Scientist: The target is an OmpA-OmpF porin of the OOP family from Chitinimonas taiwanensis, possibly just one domain of it.

Target sequence: MNKLFSALALAAALSAPALANDLYIGADIGRSDIEVDAGNGFAVSKDSTSFAVFGGVQFHKNFAAELAYRDLGELKSGNAKLSAYALQASLLGSLPVSNEFSLLGRVGLASINAEYRESGFGYSYSEDSSETKPFFGVGARYAVNKQLGIRAEYNQYAEIDDTTISTLTVGVDYRF

Starting binder, a 68-residue minibinder: SIEYYIAQVEEWISVFKEYIEKLEEAIAQLDNPNSPKGHILKMFLTEFKIGLDILEKILKKLKELANN

Co-folded model of the target and the binder:
């Protein structure tokens, strides 16, 4: 219910003359790279599978506003697990370079929600955190037809507590 | 021509300024600006302001190129 209200609020705020024909939905899958800087010139990184579902409105021929849920994956080490997801709002810019291909640029804000869990004999521990950080992306979109597109993107999220997250994804979108 | 792209970016800047104004007005009229709707509108306002800054920098560079 809240996701439907959020999509309606976005449509109302950004696309006053917009019709349902300006709407799209989609999904992507790819890799997230999570790097933690230990602060002494030493950093560790791991990658994980990431996926997202998204919806948006094309409010200009070159610009769309998009909301997304993104699973950022999980990391396991011994008896500890760190998992994260993001709720994202972004502006997507497109620059056509041919009839079918467009270059993409993205600026957005992500509410990154992480959960840490640790357990052993006779105990368990968990801790949640949530931070909102900007992210930026570049990519390309291929229009298969008027309704269906394929996109590939690289996105970099701002540093969170010495942690840097980036993603490389391939996805599809469907335009009503 | 470079002048065509300057005009394109100037149009984009105008669109972004219009949406910034609309978002500021919508946020000012909220009964509860800390509602989920208020947070989403504020997020997009920030994003449009970041985008506007980028577009203005691109425009400046394009105008410098046109003078060379």
């Amino acid at each position: 219910m809240n996701k439907l209200f959020s999509a309606l609020a976005l449509a109302a705020a950004l696309s006053a003359p917009a019709l349902a024909n300006d709407l799209y939905i989609g999904a992507d899958i790819g890799r997230s790279d999570i790097e933690v800087d230990a602060g002494n010139g030493f950093a560790v990184s791991k990658d994980s599978t990431s996926f997202a579902v998204f919806g948006g409105v094309q409010f200009h021929k070159n610009f769309a506003a998009e909301l997304a849920y993104r699973d950022l994956g999980e990391l396991k080490s011994g008896n500890a697990k760190l998992s994260a997801y993001a709720l994202q709002a972004s502006l997507l810019g497109s620059l056509p370079v041919s009839n079918e291909f467009s270059l993409l640029g993205r600026v957005g804000l992500a509410s990154i929600n992480a959960e840490y869990r640790e357990s052993g004999f006779g105990y368990s521990y968990s801790e949640d955190s949530s931070e909102t950080k900007p992210f930026f992306g570049v990519g390309a979109r291929y229009a298969v037809n008027k309704q269906l597109g394929i996109r590939a993107e690289y996105n970099q999220y701002a540093e969170i507590d010495d942690t840097t997250i980036s993603t490389l994804t391939v996805g599809v979108d469907y335009r009503f | 021509s470079i002048e065509y792209y300057i005009a394109q970016v100037e149009e984009w800047i105008s669109v972004f300024k219009e949406y910034i104004e609309k978002l500021e007005e919508a946020i000012a009229q909220l009964d509860n600006p800390n509602s989920p709707k208020g947070h989403i509108l504020k997020m997009f306002l920030t994003e449009f302001k970041i985008g506007l800054d980028i577009l203005e920098k691109i425009l400046k560079k394009l105008k410098e190129l046109a003078n060379n």

Where is the site?

Colleague: Mostly on the target's strands, around Phe59, Phe63, Leu91 and Leu109, with Asn62 in a loop and Leu14 in a helix. Two binder helices face it. All structures and binding effects here are computed predictions, not measurements.

Scientist: Each round puts one mutation into the working design, the best binder so far. What does F44V do?

Colleague: Predicted affinity falls sharply. Phe44, in the binder's second helix, lies against the target's Leu10, Ala65, Leu67, Ala89, Ser90 and Leu91. With valine, no reliable complex emerges. Its short, branched side chain probably cannot span that patch, and it suits helices poorly.

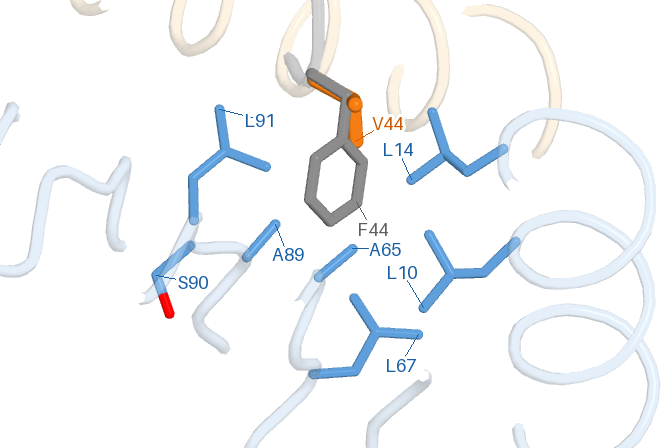
F44V overlaid on the earlier pose, old side chain gray and new orange, with target residues including Leu67, Ala89 and Leu91 in blue. Only one of the repeated predictions is pictured each time, with dashes for its possible hydrogen bonds; the discussion ignores those that don't recur across predictions.

Scientist: And E18F?

Colleague: It underperforms in silico. Neither glutamate nor phenylalanine at this first-helix position keeps hold of the target, so contacts don't explain the drop.

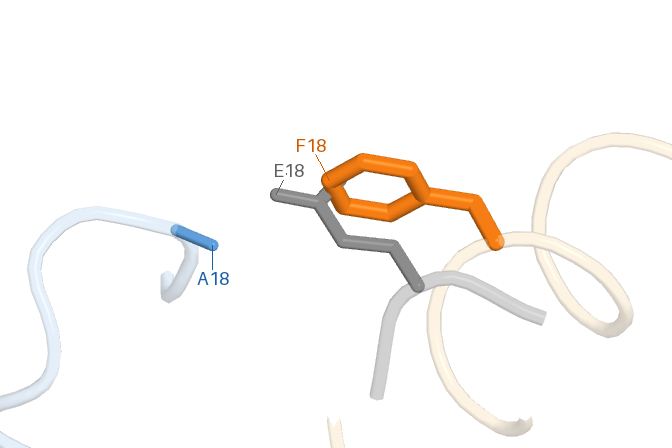
E18F with the target's Ala18.

Scientist: What about W12Y?

Colleague: It is predicted to be strongly deleterious. The binder's Trp12 hydrogen-bonds to the target's Asn62 and rests against it and Phe63. Tyrosine leaves the binding mode uncertain, perhaps because its smaller ring and differently placed donor cannot do both jobs.

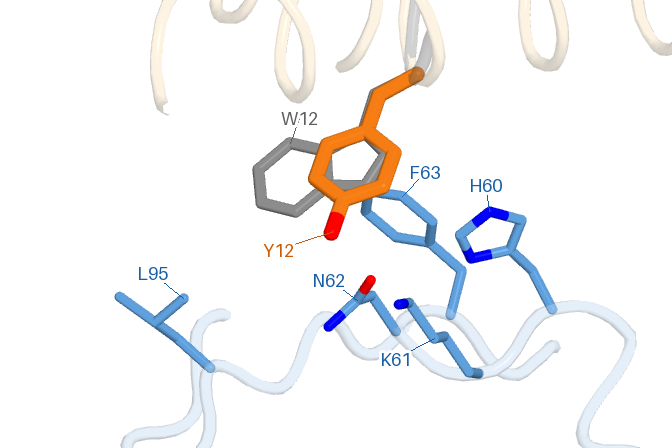
W12Y overlaid on the earlier pose, with the target's Asn62 and Phe63.

Scientist: How does Y19K fare?

Colleague: Predicted affinity is much lower. Tyr19, on the first helix, covers the target's Leu14 and Phe59, whereas the lysine variant has no dependable placement. A flexible, charged chain is probably a poor substitute for a ring on those greasy residues.

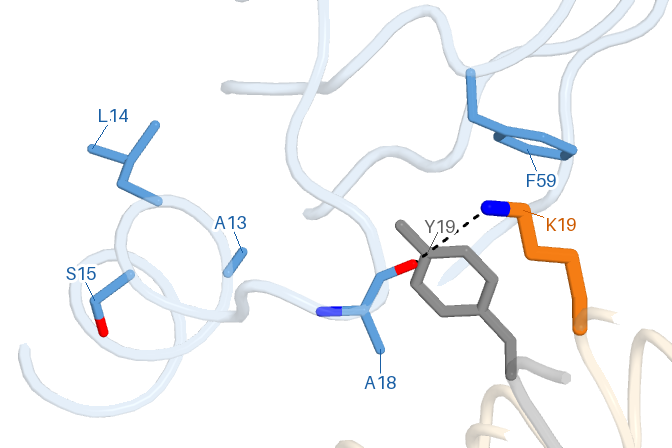
Y19K with the target's Leu14 and Phe59.

Scientist: And V15N?

Colleague: It underperforms badly in silico. The binder's Val15 sits against the target's His60, and with asparagine the docking becomes unreliable. That spot seems to favor nonpolar contact, and asparagine also tends to weaken helices.

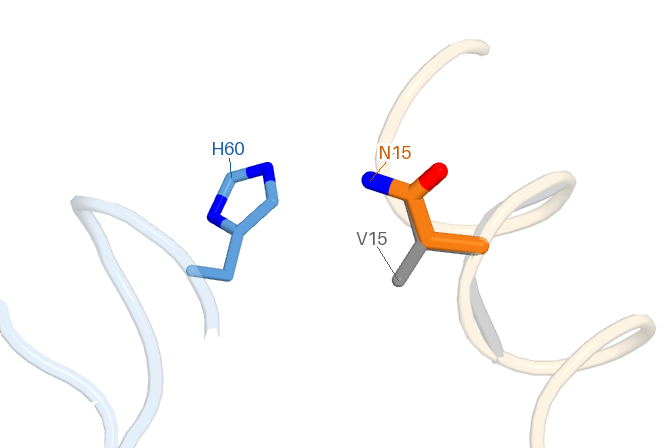
V15N overlaid on the earlier pose, with the target's His60.

Scientist: What happens with F48L?

Colleague: Predicted affinity falls. Phe48, on the second helix, bridges the target's Leu14, Phe59 and Leu91, while leucine reaches only Leu91. Being hydrophobic is apparently not enough without the ring's reach.

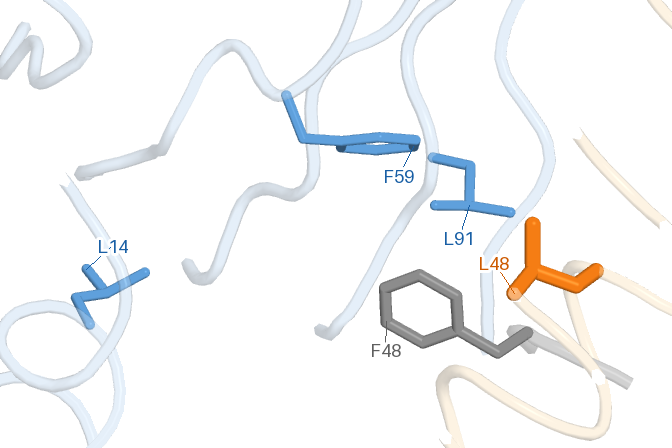
F48L with the target's Leu14, Phe59 and Leu91.

Scientist: What about K37Q?

Colleague: Predicted affinity rises, and Gln37 joins the working design. This removes a positive charge from the second helix, but neither side chain touches the target consistently, so the contacts offer no explanation.

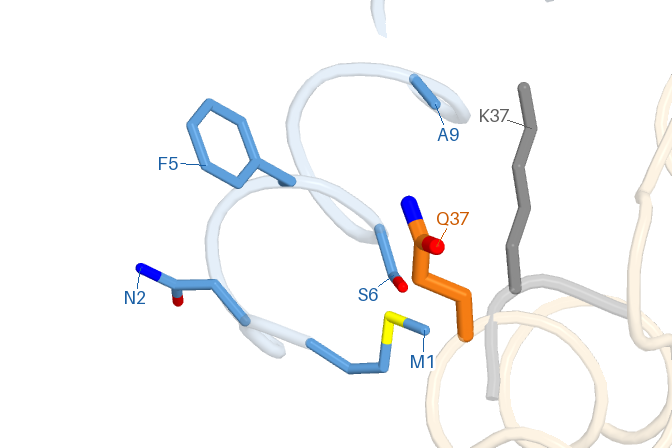
K37Q with the target's Asn2, Phe5 and Ser6.

Scientist: And F16W?

Colleague: Predicted affinity drops steeply. Phe16, on the first helix, meets the target's Phe63, and the tryptophan variant finds no trustworthy pose. The larger ring system may be hard to accommodate.

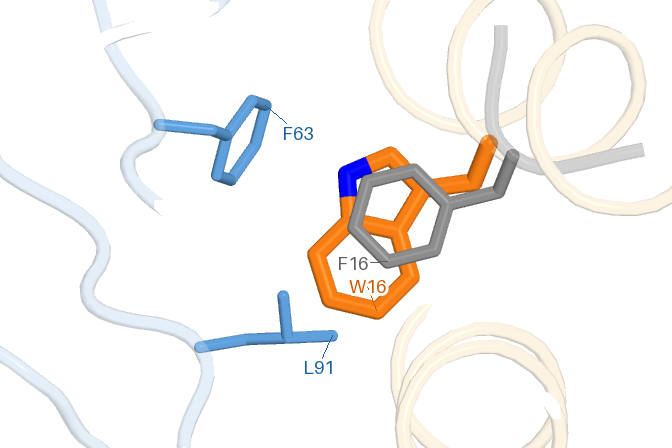
F16W with the target's Phe63 and Leu91.

Scientist: What does L23P do?

Colleague: It is predicted to be deleterious. Neither residue makes lasting contact with the target, but the binder's Ile40 loses its contact with the target's Ser6. Proline lacks the backbone hydrogen a helix needs, so it may distort the first helix and shift the second.

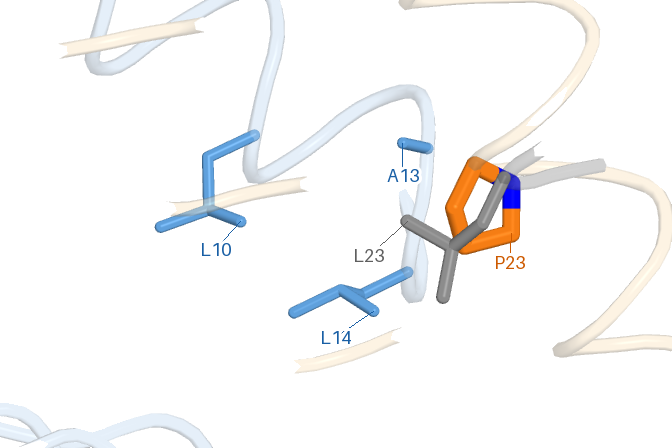
L23P with the target's Leu10, Ala13 and Leu14.

Scientist: How about E47A?

Colleague: It outperforms the working design in silico and is carried forward alongside Gln37. Glu47, on the second helix, lies across the target's Ala89, Ser90, Leu91, Gly108 and Leu109, hydrogen-bonding to the backbone of Ser90 and Leu109. Alanine touches only Leu91. Around it, the binder's Phe16 gains the target's Leu91, Ile40 gains Leu87, and Phe44 trades Leu91 for Glu66. Burying a charge on this largely nonpolar surface probably costs more than the hydrogen bonds repay.

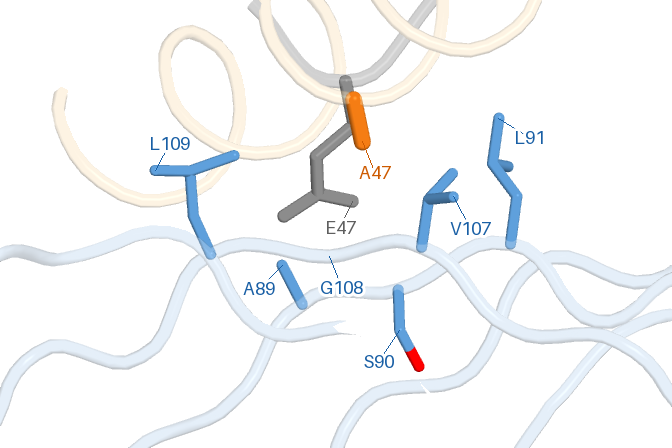
E47A with the target's Ser90, Leu91 and Leu109.

Scientist: And L41K?

Colleague: It is predicted to be neutral, so leucine stays. In the working design, Leu41 on the second helix has no stable contact. Lysine touches the target's Ala13 and hydrogen-bonds to the backbone of its Ala12, but the binder's Tyr19 and Ile40 let go of target Leu14 and Leu87, respectively. The gains and losses may cancel.

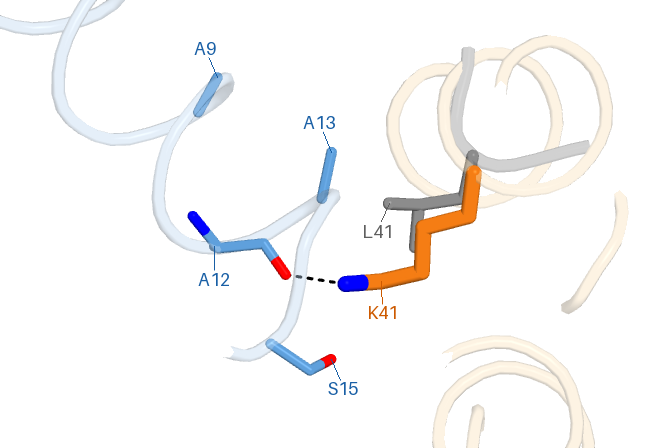
L41K with the target's Ala12 and Ala13.

Scientist: What about E21K?

Colleague: Predicted affinity is essentially unchanged, and the mutation is not kept. Neither residue at this first-helix position engages the target, which may be why reversing the charge matters little. The binder's Phe48 picks up the target's Leu14, with no evident benefit.

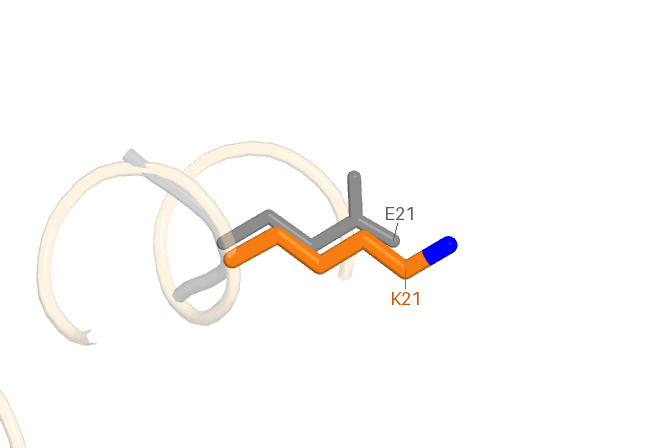
E21K, with no target residue near enough to draw.

Scientist: How does M43F fare?

Colleague: Predicted affinity is far lower. Met43, on the second helix, fits against the target's Ala89, Leu109 and Ser111. Phenylalanine gives no convincing complex, possibly because a rigid ring cannot follow the surface as flexible methionine does.

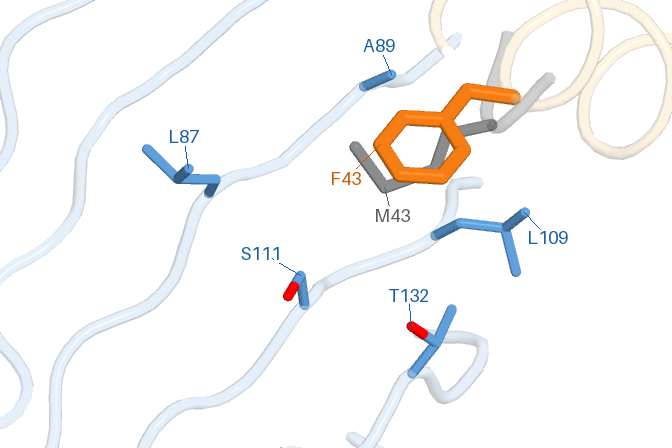
M43F with the target's Ala89, Leu109 and Ser111.

Scientist: And Q8E?

Colleague: Predicted affinity holds about level, so glutamine remains. Gln8, on the first helix, only grazes the target's Asn62, and glutamate makes no persistent contact. There seems little to lose here.

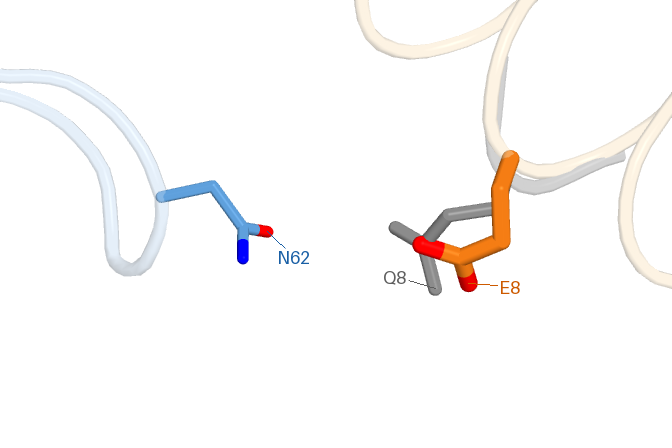
Q8E with the target's Asn62.

Scientist: What does F44Q do?

Colleague: It is predicted to be roughly neutral, and Phe44 stays. The ring now covers the target's Ala65, Glu66, Leu67, Ala89 and Ser90. Glutamine touches Leu10 and Ala89 and hydrogen-bonds to Ser90's backbone, while the binder's Trp12 loses its hydrogen bond to target Asn62. Glutamine's length and polar tip may compensate in ways valine cannot, though valine was tested before K37Q and E47A.

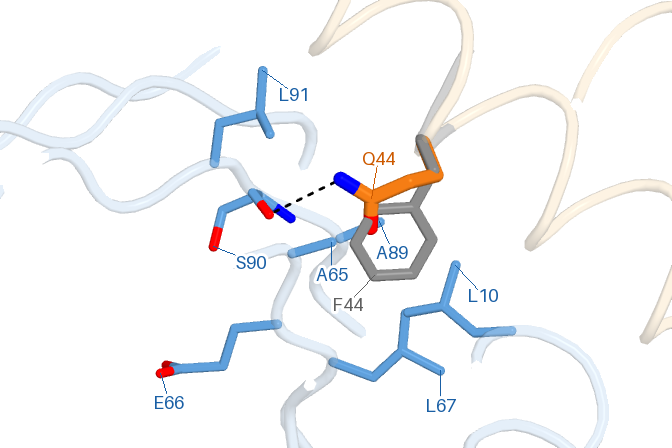
F44Q with the target's Leu10, Ala89 and Ser90.

Scientist: What about F16W now that Ala47 is present?

Colleague: It again underperforms by a wide margin in silico. Tryptophan touches the target's Phe63 and Leu91, as phenylalanine does, but the binder's Glu11 loses its hydrogen bond to target His60. The extra bulk may nudge the first helix out of place.

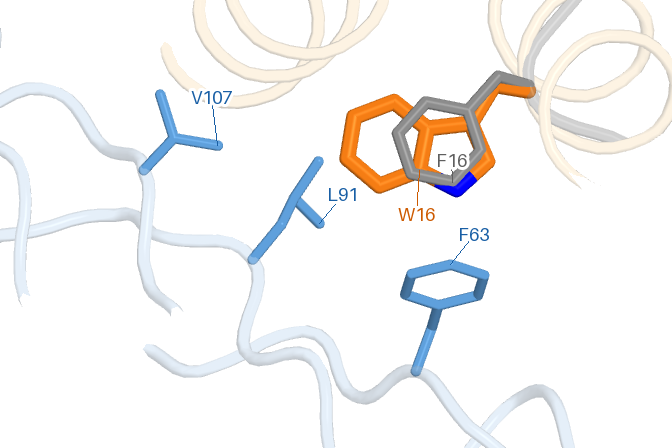
F16W with the target's Phe63, Leu91 and Val107.

Scientist: And F16Y?

Colleague: Predicted affinity is lower, though the drop is smaller than with tryptophan. Tyrosine keeps the target's Phe63 and Leu91, so the contacts alone don't account for it. Both replacements add size and a polar group, which this nonpolar spot may tolerate poorly.

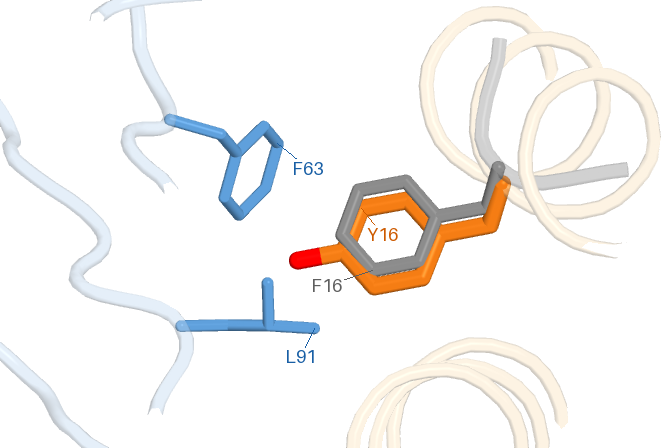
F16Y with the target's Phe63 and Leu91.

Scientist: Which design comes out best overall?

Colleague: The one carrying K37Q and E47A. Its predicted affinity is much higher than the starting binder's, and its interface is modelled with confidence.

Final sequence: SIEYYIAQVEEWISVFKEYIEKLEEAIAQLDNPNSPQGHILKMFLTAFKIGLDILEKILKKLKELANN

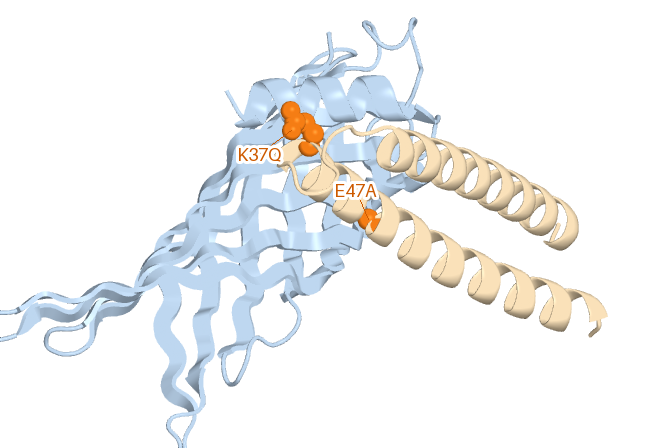
The whole final complex, target pale blue and binder pale orange, with side chains that differ from the start as orange spheres.

Scientist: So what does this target want from a binder?

Colleague: The predictions favor a mostly hydrophobic face with closely fitted side chains. On the first helix, that means Trp12 at the target's Asn62 and Phe63, nonpolar Val15 at His60, Phe16 at Phe63 and Leu91, and aromatic Tyr19 at Leu14 and Phe59. The binder's Glu11 adds a hydrogen bond to target His60, though it is never varied.

On the second helix, they favor flexible Met43 at the target's Ala89 and Leu109, small, uncharged Ala47 at Leu91, and the ring of Phe48 at Phe59 and Leu91. Binder position 44 appears to need reach, with phenylalanine or glutamine serving. Glutamine is preferred to lysine at 37 for reasons the contacts leave open, while the changes tried at 8, 21 and 41 matter little.

They disfavor burying glutamate at binder position 47, enlarging Phe16, putting phenylalanine at 18 or 43, placing valine at 44, and interrupting the first helix with proline. Trp12, Val15, Tyr19 and Phe48 are best kept, since the replacement tried for each lowers predicted affinity.